A Minibinder Against a Rhodanese-Related Sulfurtransferase

The surface this binder covers is a patch of helix and loop where acidic side chains lie beside a methionine, a tryptophan and a tyrosine. It belongs to a rhodanese-related sulfurtransferase from Gammaproteobacteria, and the binder is an 85-residue minibinder. Every structure and binding outcome described here is a computational prediction, not a measured result.

Target sequence, possibly one domain of the protein: MHSTVVRPKPATSAEALAHFQRLMAFETDCWDVHYALNHNLQDFVLLDVRSLDTAKKGYIAGATLLPYPTINETTLSSYPDDTVFVVYCAGPHCNATEKAAVKLARLGRAVKKMIGGVTGWIDEGFELISDV

Starting binder: HRHRRHRRRRGENRREAERLFREYRREFERLAREAREGKERGDERPYSELLLFGRGVRRMLRRRFRGDEDVEEYIEEKYQEAVDV

The two are predicted to dock like this:
Amino acid sequence: MHSTVVRPKPATSAEALAHFQRLMAFETDCWDVHYALNHNLQDFVLLDVRSLDTAKKGYIAGATLLPYPTINETTLSSYPDDTVFVVYCAGPHCNATEKAAVKLARLGRAVKKMIGGVTGWIDEGFELISDV
Amino acid sequence: HRHRRHRRRRGENRREAERLFREYRREFERLAREAREGKERGDERPYSELLLFGRGVRRMLRRRFRGDEDVEEYIEEKYQEAVDV
């Protein structure tokens, strides 16, 4: 009997090496995103991929609210092909970010994850806005 | 009785942040040089190493001076300058 830690099995060592050496190609952080938003350097589209009900209670100013289940060719049609998307969700235990990233990548879109999500954003003392 | 010596402590924090950042300057400059050389040949790995180092330094310093907004802003500006290659 194996724990749910080692099932499924880890990637091969070669796969793990390639993955961890390239983490910066997949991820950005709250500080870099916050800096870009506040210095007119937003060369990406920031997506809050949580449910609308959750996101409307507190999200990042400058983000578009786009729940991950709604990501498809139609909802992305207004974004130029060369758009870089940055996706975030509630925090480190939320997997909506990875689900959104998979959907975006399958549609041929450039994507990075903002690690930390809303939890990380708040931990750094950065503000949220709300629609309610 | 509402006054604190926040302004004086902020000046001390600013000088301390400058001193600490100076300790990392040589490594930032070395990694930045490698990142520029990598960019000329289409290799992003040296830039990723610069970012990993810089994010670590920024994290340590921002936590050290958490709550001092002027110093936190200074640290962010110096990080952004250091990784702009």

At the start, the binder's second helix lays S48, L51, L52 and R55 against target M24. Its R55 and R58 form salt bridges with target D29 and D32, while R58, R59 and R62 lean on target W31. Binder R66, in the following loop, reaches target D123, and E76 and Q80 of the third helix meet target Y35. Each mutant is made from, and compared with, the best design so far, called the incumbent. All substitutions are in the binder.

1. The first mutant combines L52F and E69R. L52, in the second helix, rests against target M24, while E69, in the third, has no lasting contact. In the model, the pair appears to improve binding. F52 keeps the M24 contact, and R69 has no settled partner. An aromatic ring may suit the methionine, and the charge reversal may suit an acidic surface, but the credit cannot be divided. This mutant becomes the incumbent.

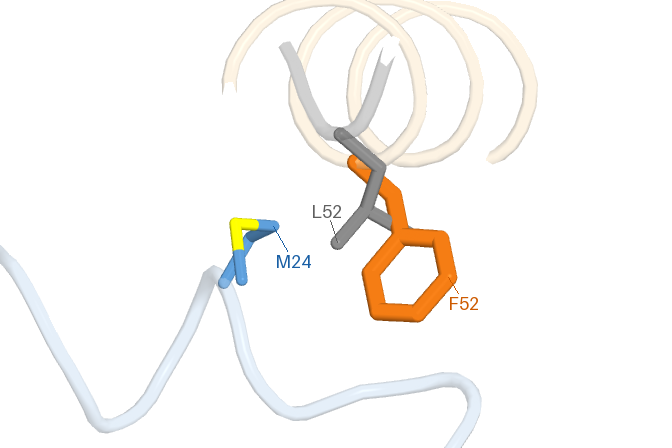
L52F beside target M24, with the old side chain gray, the new one orange and target residues blue. Only one of the repeated predictions is pictured each time, with dashes for its possible hydrogen bonds; the text counts only contacts that most of the models share.

2. H3R changes a loop residue with no steady hold on the target, and Q80E a third-helix residue lying against target Y35. The predicted call is that binding is down. The model cannot place the mutant with confidence. A new carboxylate in the neighborhood of target D32 is a plausible cause, though H3R is not excluded. Neither substitution is kept.

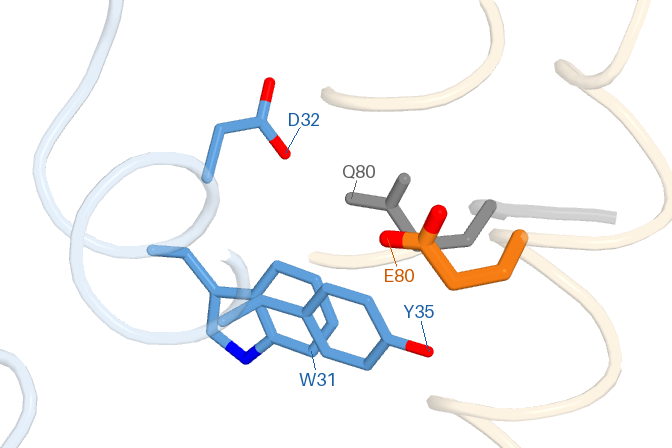
Q80E with target W31, D32 and Y35.

3. R62P replaces a second-helix arginine that leans on target W31. E76D shortens a glutamate that touches target Y35 and sits near the like charge of target D32. The pair is likely a setback for predicted binding. P62 loses the tryptophan, D76 retains the tyrosine, and binder R66 gains a salt bridge with target E124. Proline may disturb the helix as well as giving up a contact. The incumbent stands.

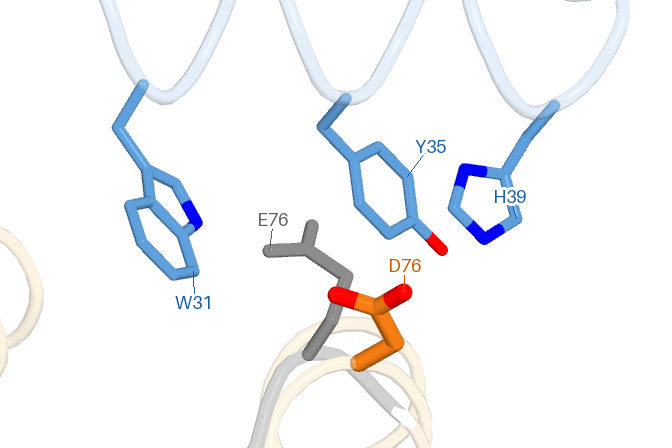
E76D with target W31, Y35 and H39, the old binder laid onto the new pose.

4. The next substitutions are R66V and Y79F. In the incumbent, R66 binds target D123 through both a backbone hydrogen bond and a salt bridge, while Y79, in the third helix, only grazes target D32. Owing to the pair, the modelled complex weakens greatly. No reliable arrangement emerges. Valine cannot make arginine's polar bonds, and phenylalanine lacks a hydroxyl to offer the aspartate, so either loss could matter. Both are discarded.

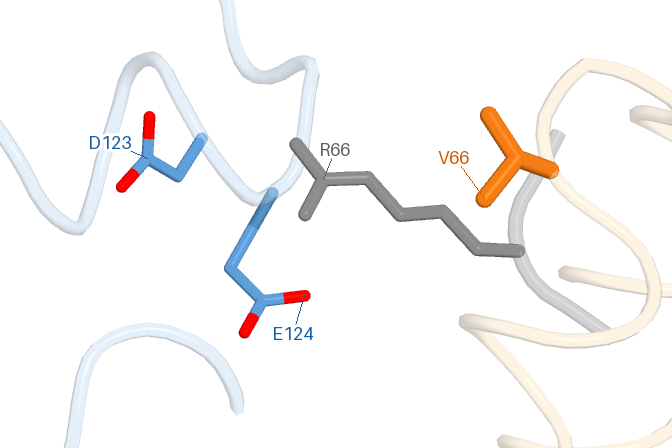
R66V with target D123 and E124.

5. R58V removes the arginine that bridges target D29 and D32 and touches W31, and R66Y removes the one holding target D123. This mutant is predicted to bind the target far more loosely than the incumbent. Its position on the target is uncertain. Stripping positive charge from separate acidic sites probably explains the decline, though the share of each is unknown. The incumbent is retained.

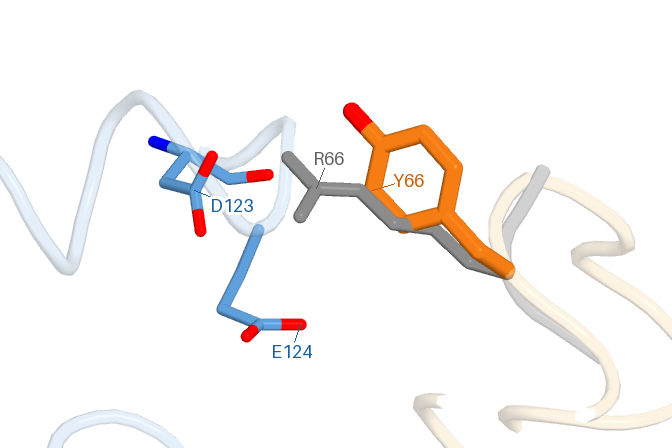
R66Y with target D123 and E124, the mutant laid onto the earlier design's pose.

6. R58W changes the same partner of target D29, D32 and W31, and R63I changes a second-helix residue with no regular contact. Predicted engagement of the target wanes sharply. Again the model finds no convincing fit. Tryptophan offers plenty of surface but no charge to answer the aspartates, which suggests that bulk cannot stand in for arginine at 58. R63I may also contribute, and neither is adopted.

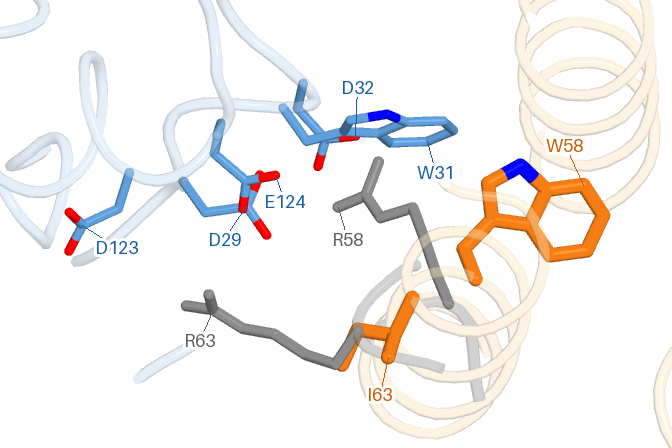
R58W and R63I with target D29, W31, D32, D123 and E124.

7. R59D reverses the charge of a second-helix residue touching target W31. E76Q neutralizes the glutamate beside target Y35 and D32. Together they appear to improve modelled binding. Q76 hydrogen-bonds to D32 and touches both W31 and Y35. Binder E72 and E73 now meet W31 as R58 leaves it, and R69 bonds to the backbone of target E124. Turning a repulsion into a hydrogen bond is the likelier source of the gain, since D59 leaves W31 and sits near the like charge of target D29. Both substitutions pass into the new incumbent.

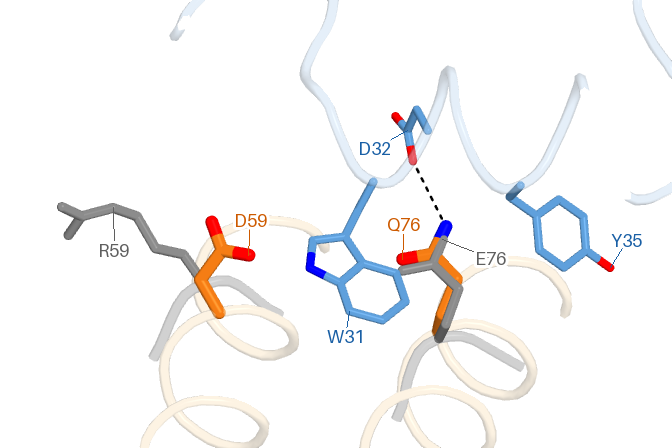
E76Q and R59D with target W31, D32 and Y35.

8. R69Y and E77P both fall in the third helix. R69 now holds the backbone of target E124 and rests on target F126, whereas E77 merely brushes target Y35. The computed call is that binding is far down. The mutant has no dependable placement. Proline may break a helix that carries much of the interface, and tyrosine may fail to reproduce the arginine's hold on the target loop. The incumbent remains.

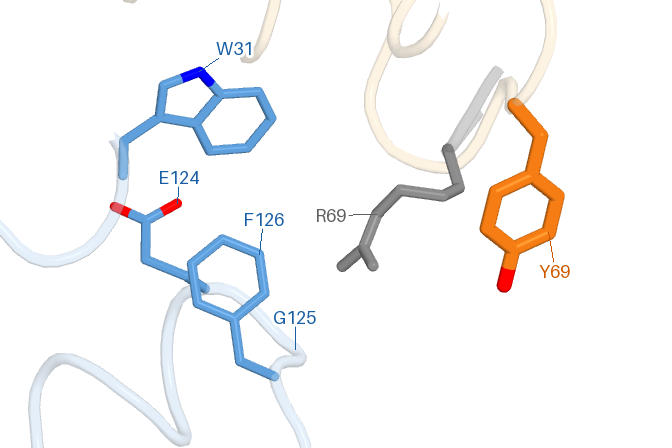
R69Y with target W31, E124, G125 and F126.

9. R55A truncates a second-helix arginine that touches target M24, hydrogen-bonds to T28 and forms salt bridges with D29 and D32. Y79F removes a hydroxyl now bonded to target D32. The combination is likely a severe setback for predicted binding. The model cannot settle on a complex. Both substitutions take partners away from D32, which suggests that this carboxylate needs its polar surroundings. Neither goes forward.

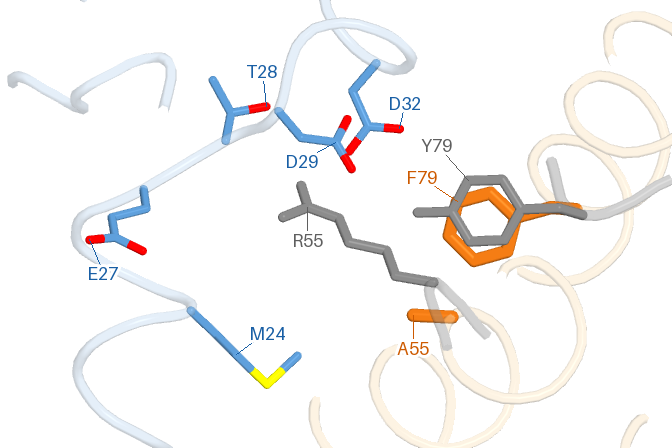
R55A and Y79F with target M24, E27, T28, D29 and D32.

10. L51R alters a second-helix leucine against target M24, and E72Q a third-helix glutamate against target W31. With this pair, the modelled complex stays about as strong as before. Both contacts survive, and R51 adds a salt bridge with target D32, as binder R55 does with target E27. Binder R58 returns to W31 while E73 leaves it, and R69 moves its backbone bond from target E124 to G125. The gains and losses may cancel, and the incumbent is unchanged.

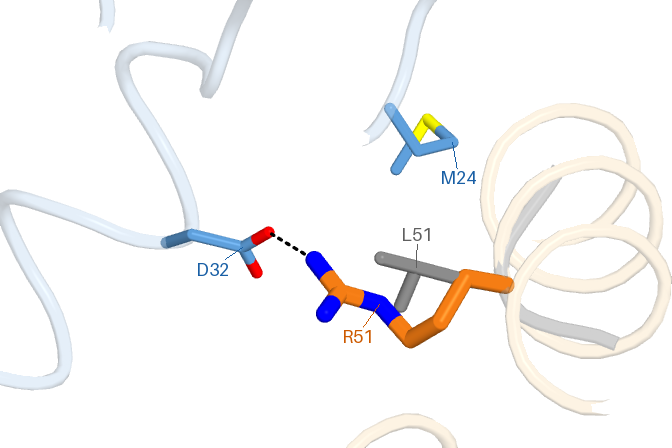
L51R with target M24 and D32.

11. F52L and Q76E restore starting residues. F52 lies against target M24, and Q76 touches target W31 and Y35 while bonding to D32. The mutant is expected to bind the target more loosely. L52 hardly reaches M24, and E76 loses W31 and again confronts D32 with a like charge. Nearby, binder R58 regains W31, R66 replaces R62 as the partner of target E124, and Q80 bonds to D32, while R69 lets go of E124 and E72 of W31. The renewed repulsion is a plausible cause, though not an isolated one. F52 and Q76 stay.

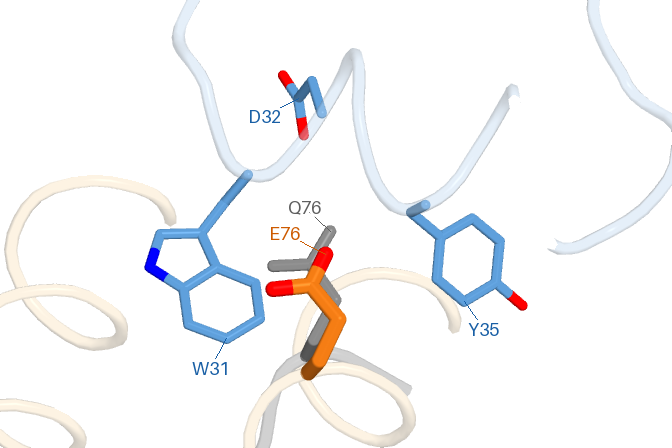
Q76E with target W31, D32 and Y35.

12. Q80V alone changes the glutamine lying against target Y35. Predicted engagement of the target persists essentially unchanged. Valine meets the same ring, so the amide seems dispensable and a small nonpolar surface sufficient. The incumbent keeps Q80.

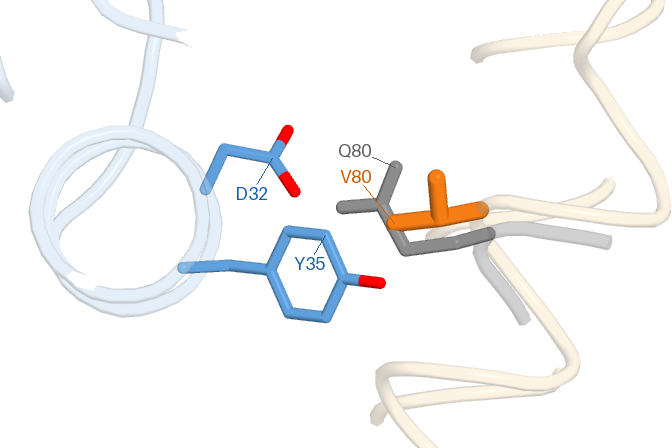
Q80V with target D32 and Y35.

13. R58H replaces the arginine bridging target D29 and D32, and E72D shortens the glutamate against target W31. In the model, the pair appears to impair binding severely. No trustworthy placement is found. Histidine is shorter than arginine and mostly uncharged, so it probably cannot sustain the salt bridges. This fits the valine and tryptophan mutants at 58, although each carries a second substitution. Both changes are dropped.

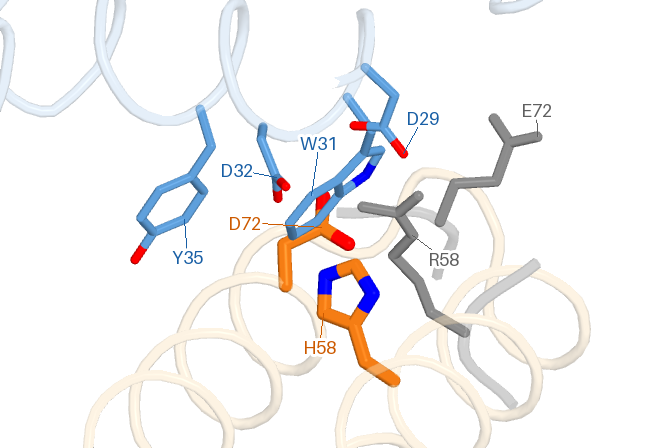
R58H and E72D with target D29, W31, D32 and Y35.

14. R62V alone replaces an arginine that touches target W31 and, in this incumbent, forms a salt bridge with target E124. The predicted call is that binding is far up. V62 keeps the tryptophan contact, binder R58 regains its own, and binder R66 takes over E124. A compact nonpolar side chain may fit the indole better and relieve crowding among arginines, without proline's cost to the helix. The shifts of R58 and R66 also occur in mutant 11, so they cannot alone explain the gain. This mutant becomes the incumbent.

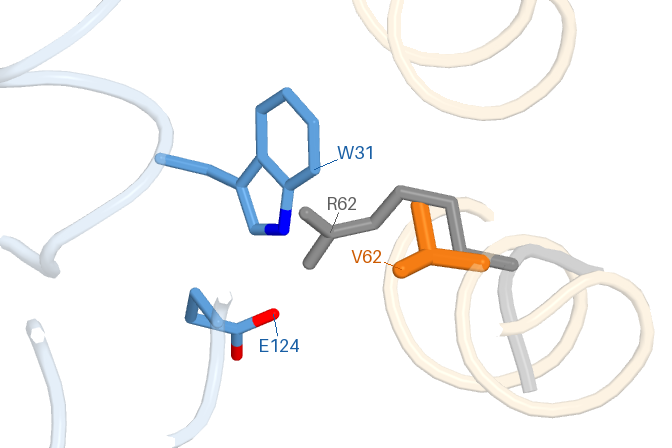
R62V with target W31 and E124.

15. R2H changes a loop residue with no persistent contact, and Y79K the tyrosine that lies against target D32 and hydrogen-bonds to it. The pair is likely a major setback for computed binding. K79 forms a salt bridge with D32 and H2 stays unengaged, but the binder shifts. Its E44, R45 and S48 pick up target Q21 and R22, while R69 loses target E124 and F126. The tyrosine ring may help hold the binder in register in a way that flexible lysine cannot. The incumbent is kept.

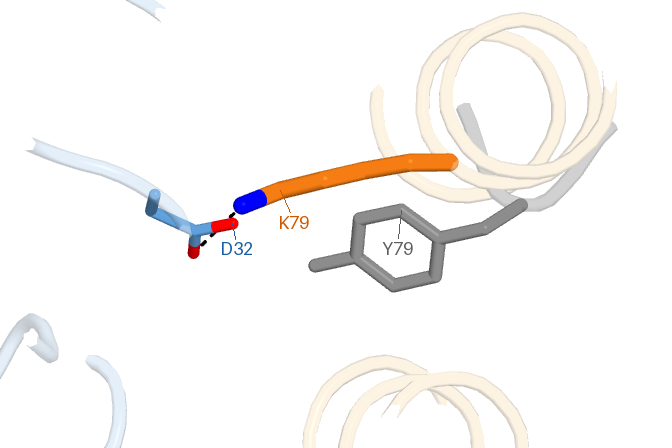
Y79K with target D32, the old binder laid onto the new pose.

16. F52A trims the ring against target M24, and Q80L replaces the glutamine against target Y35. With both changes, the predicted complex holds about as well as before. A52 and L80 keep those contacts, and binder R55 loses only its close fit against target D29, not the salt bridge. Position 52 seems not to require a ring, which points tentatively toward E69R in mutant 1 and Q76E in mutant 11 as the more influential changes. The incumbent stands.

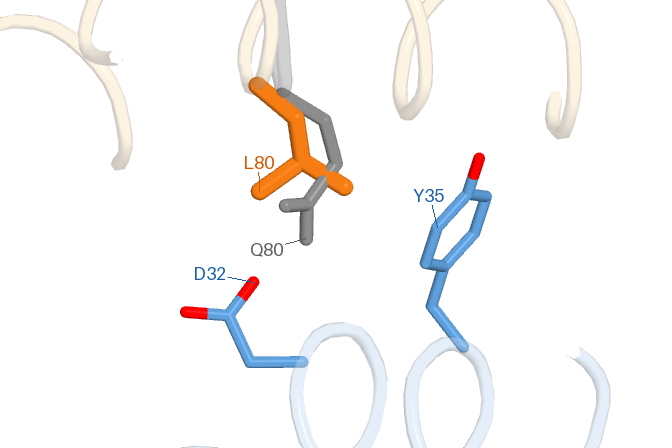
Q80L with target D32 and Y35.

The best design overall is mutant 14, carrying L52F, R59D, R62V, E69R and E76Q. It is predicted to bind far better than the starting design, and its interface is modelled with confidence.

Final binder: HRHRRHRRRRGENRREAERLFREYRREFERLAREAREGKERGDERPYSELLFFGRGVRDMLVRRFRGDRDVEEYIQEKYQEAVDV

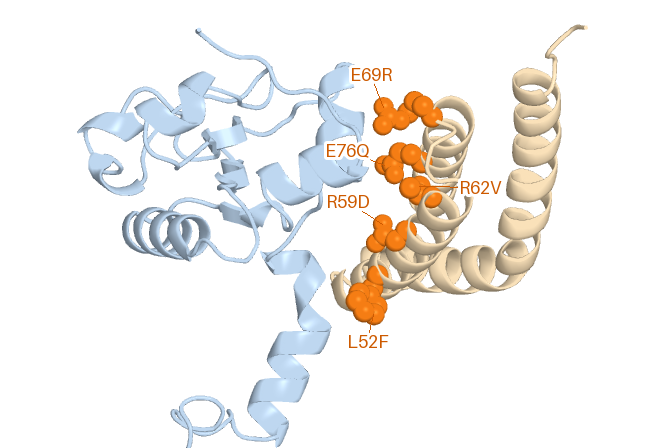
The whole final complex, with the target pale blue, the binder pale orange and side chains that differ from the start as orange spheres.

The predictions favor a binder that answers this target's acidic residues with arginines and neutral hydrogen-bond donors. Binder R55 and R58 serve target D29 and D32, with Q76 and Y79 also bonding to D32. Binder R66 and R69 hold the target's stretch from D123 to F126 through backbone hydrogen bonds, a salt bridge and contact with the phenylalanine ring. The evidence for these positions comes from paired substitutions, so their individual weights remain uncertain.

Against target W31, the predictions favor compact, nonpolar valine at binder position 62, the only gain traced to a single substitution. The edges are more permissive: positions 51 and 52, over target M24, tolerate quite different side chains, and position 80, over target Y35, accepts glutamine, valine or leucine.

The predictions disfavor acidic residues at binder positions 76 and 80, prolines in the contacting helices, and replacement of Y79 or of the arginines at 55, 58, 66 and 69. Nor do they reward salt bridges for their own sake: the mutants that add one at 51 or 79 bring no predicted gain, while the valine that gives one up at 62 brings a large improvement.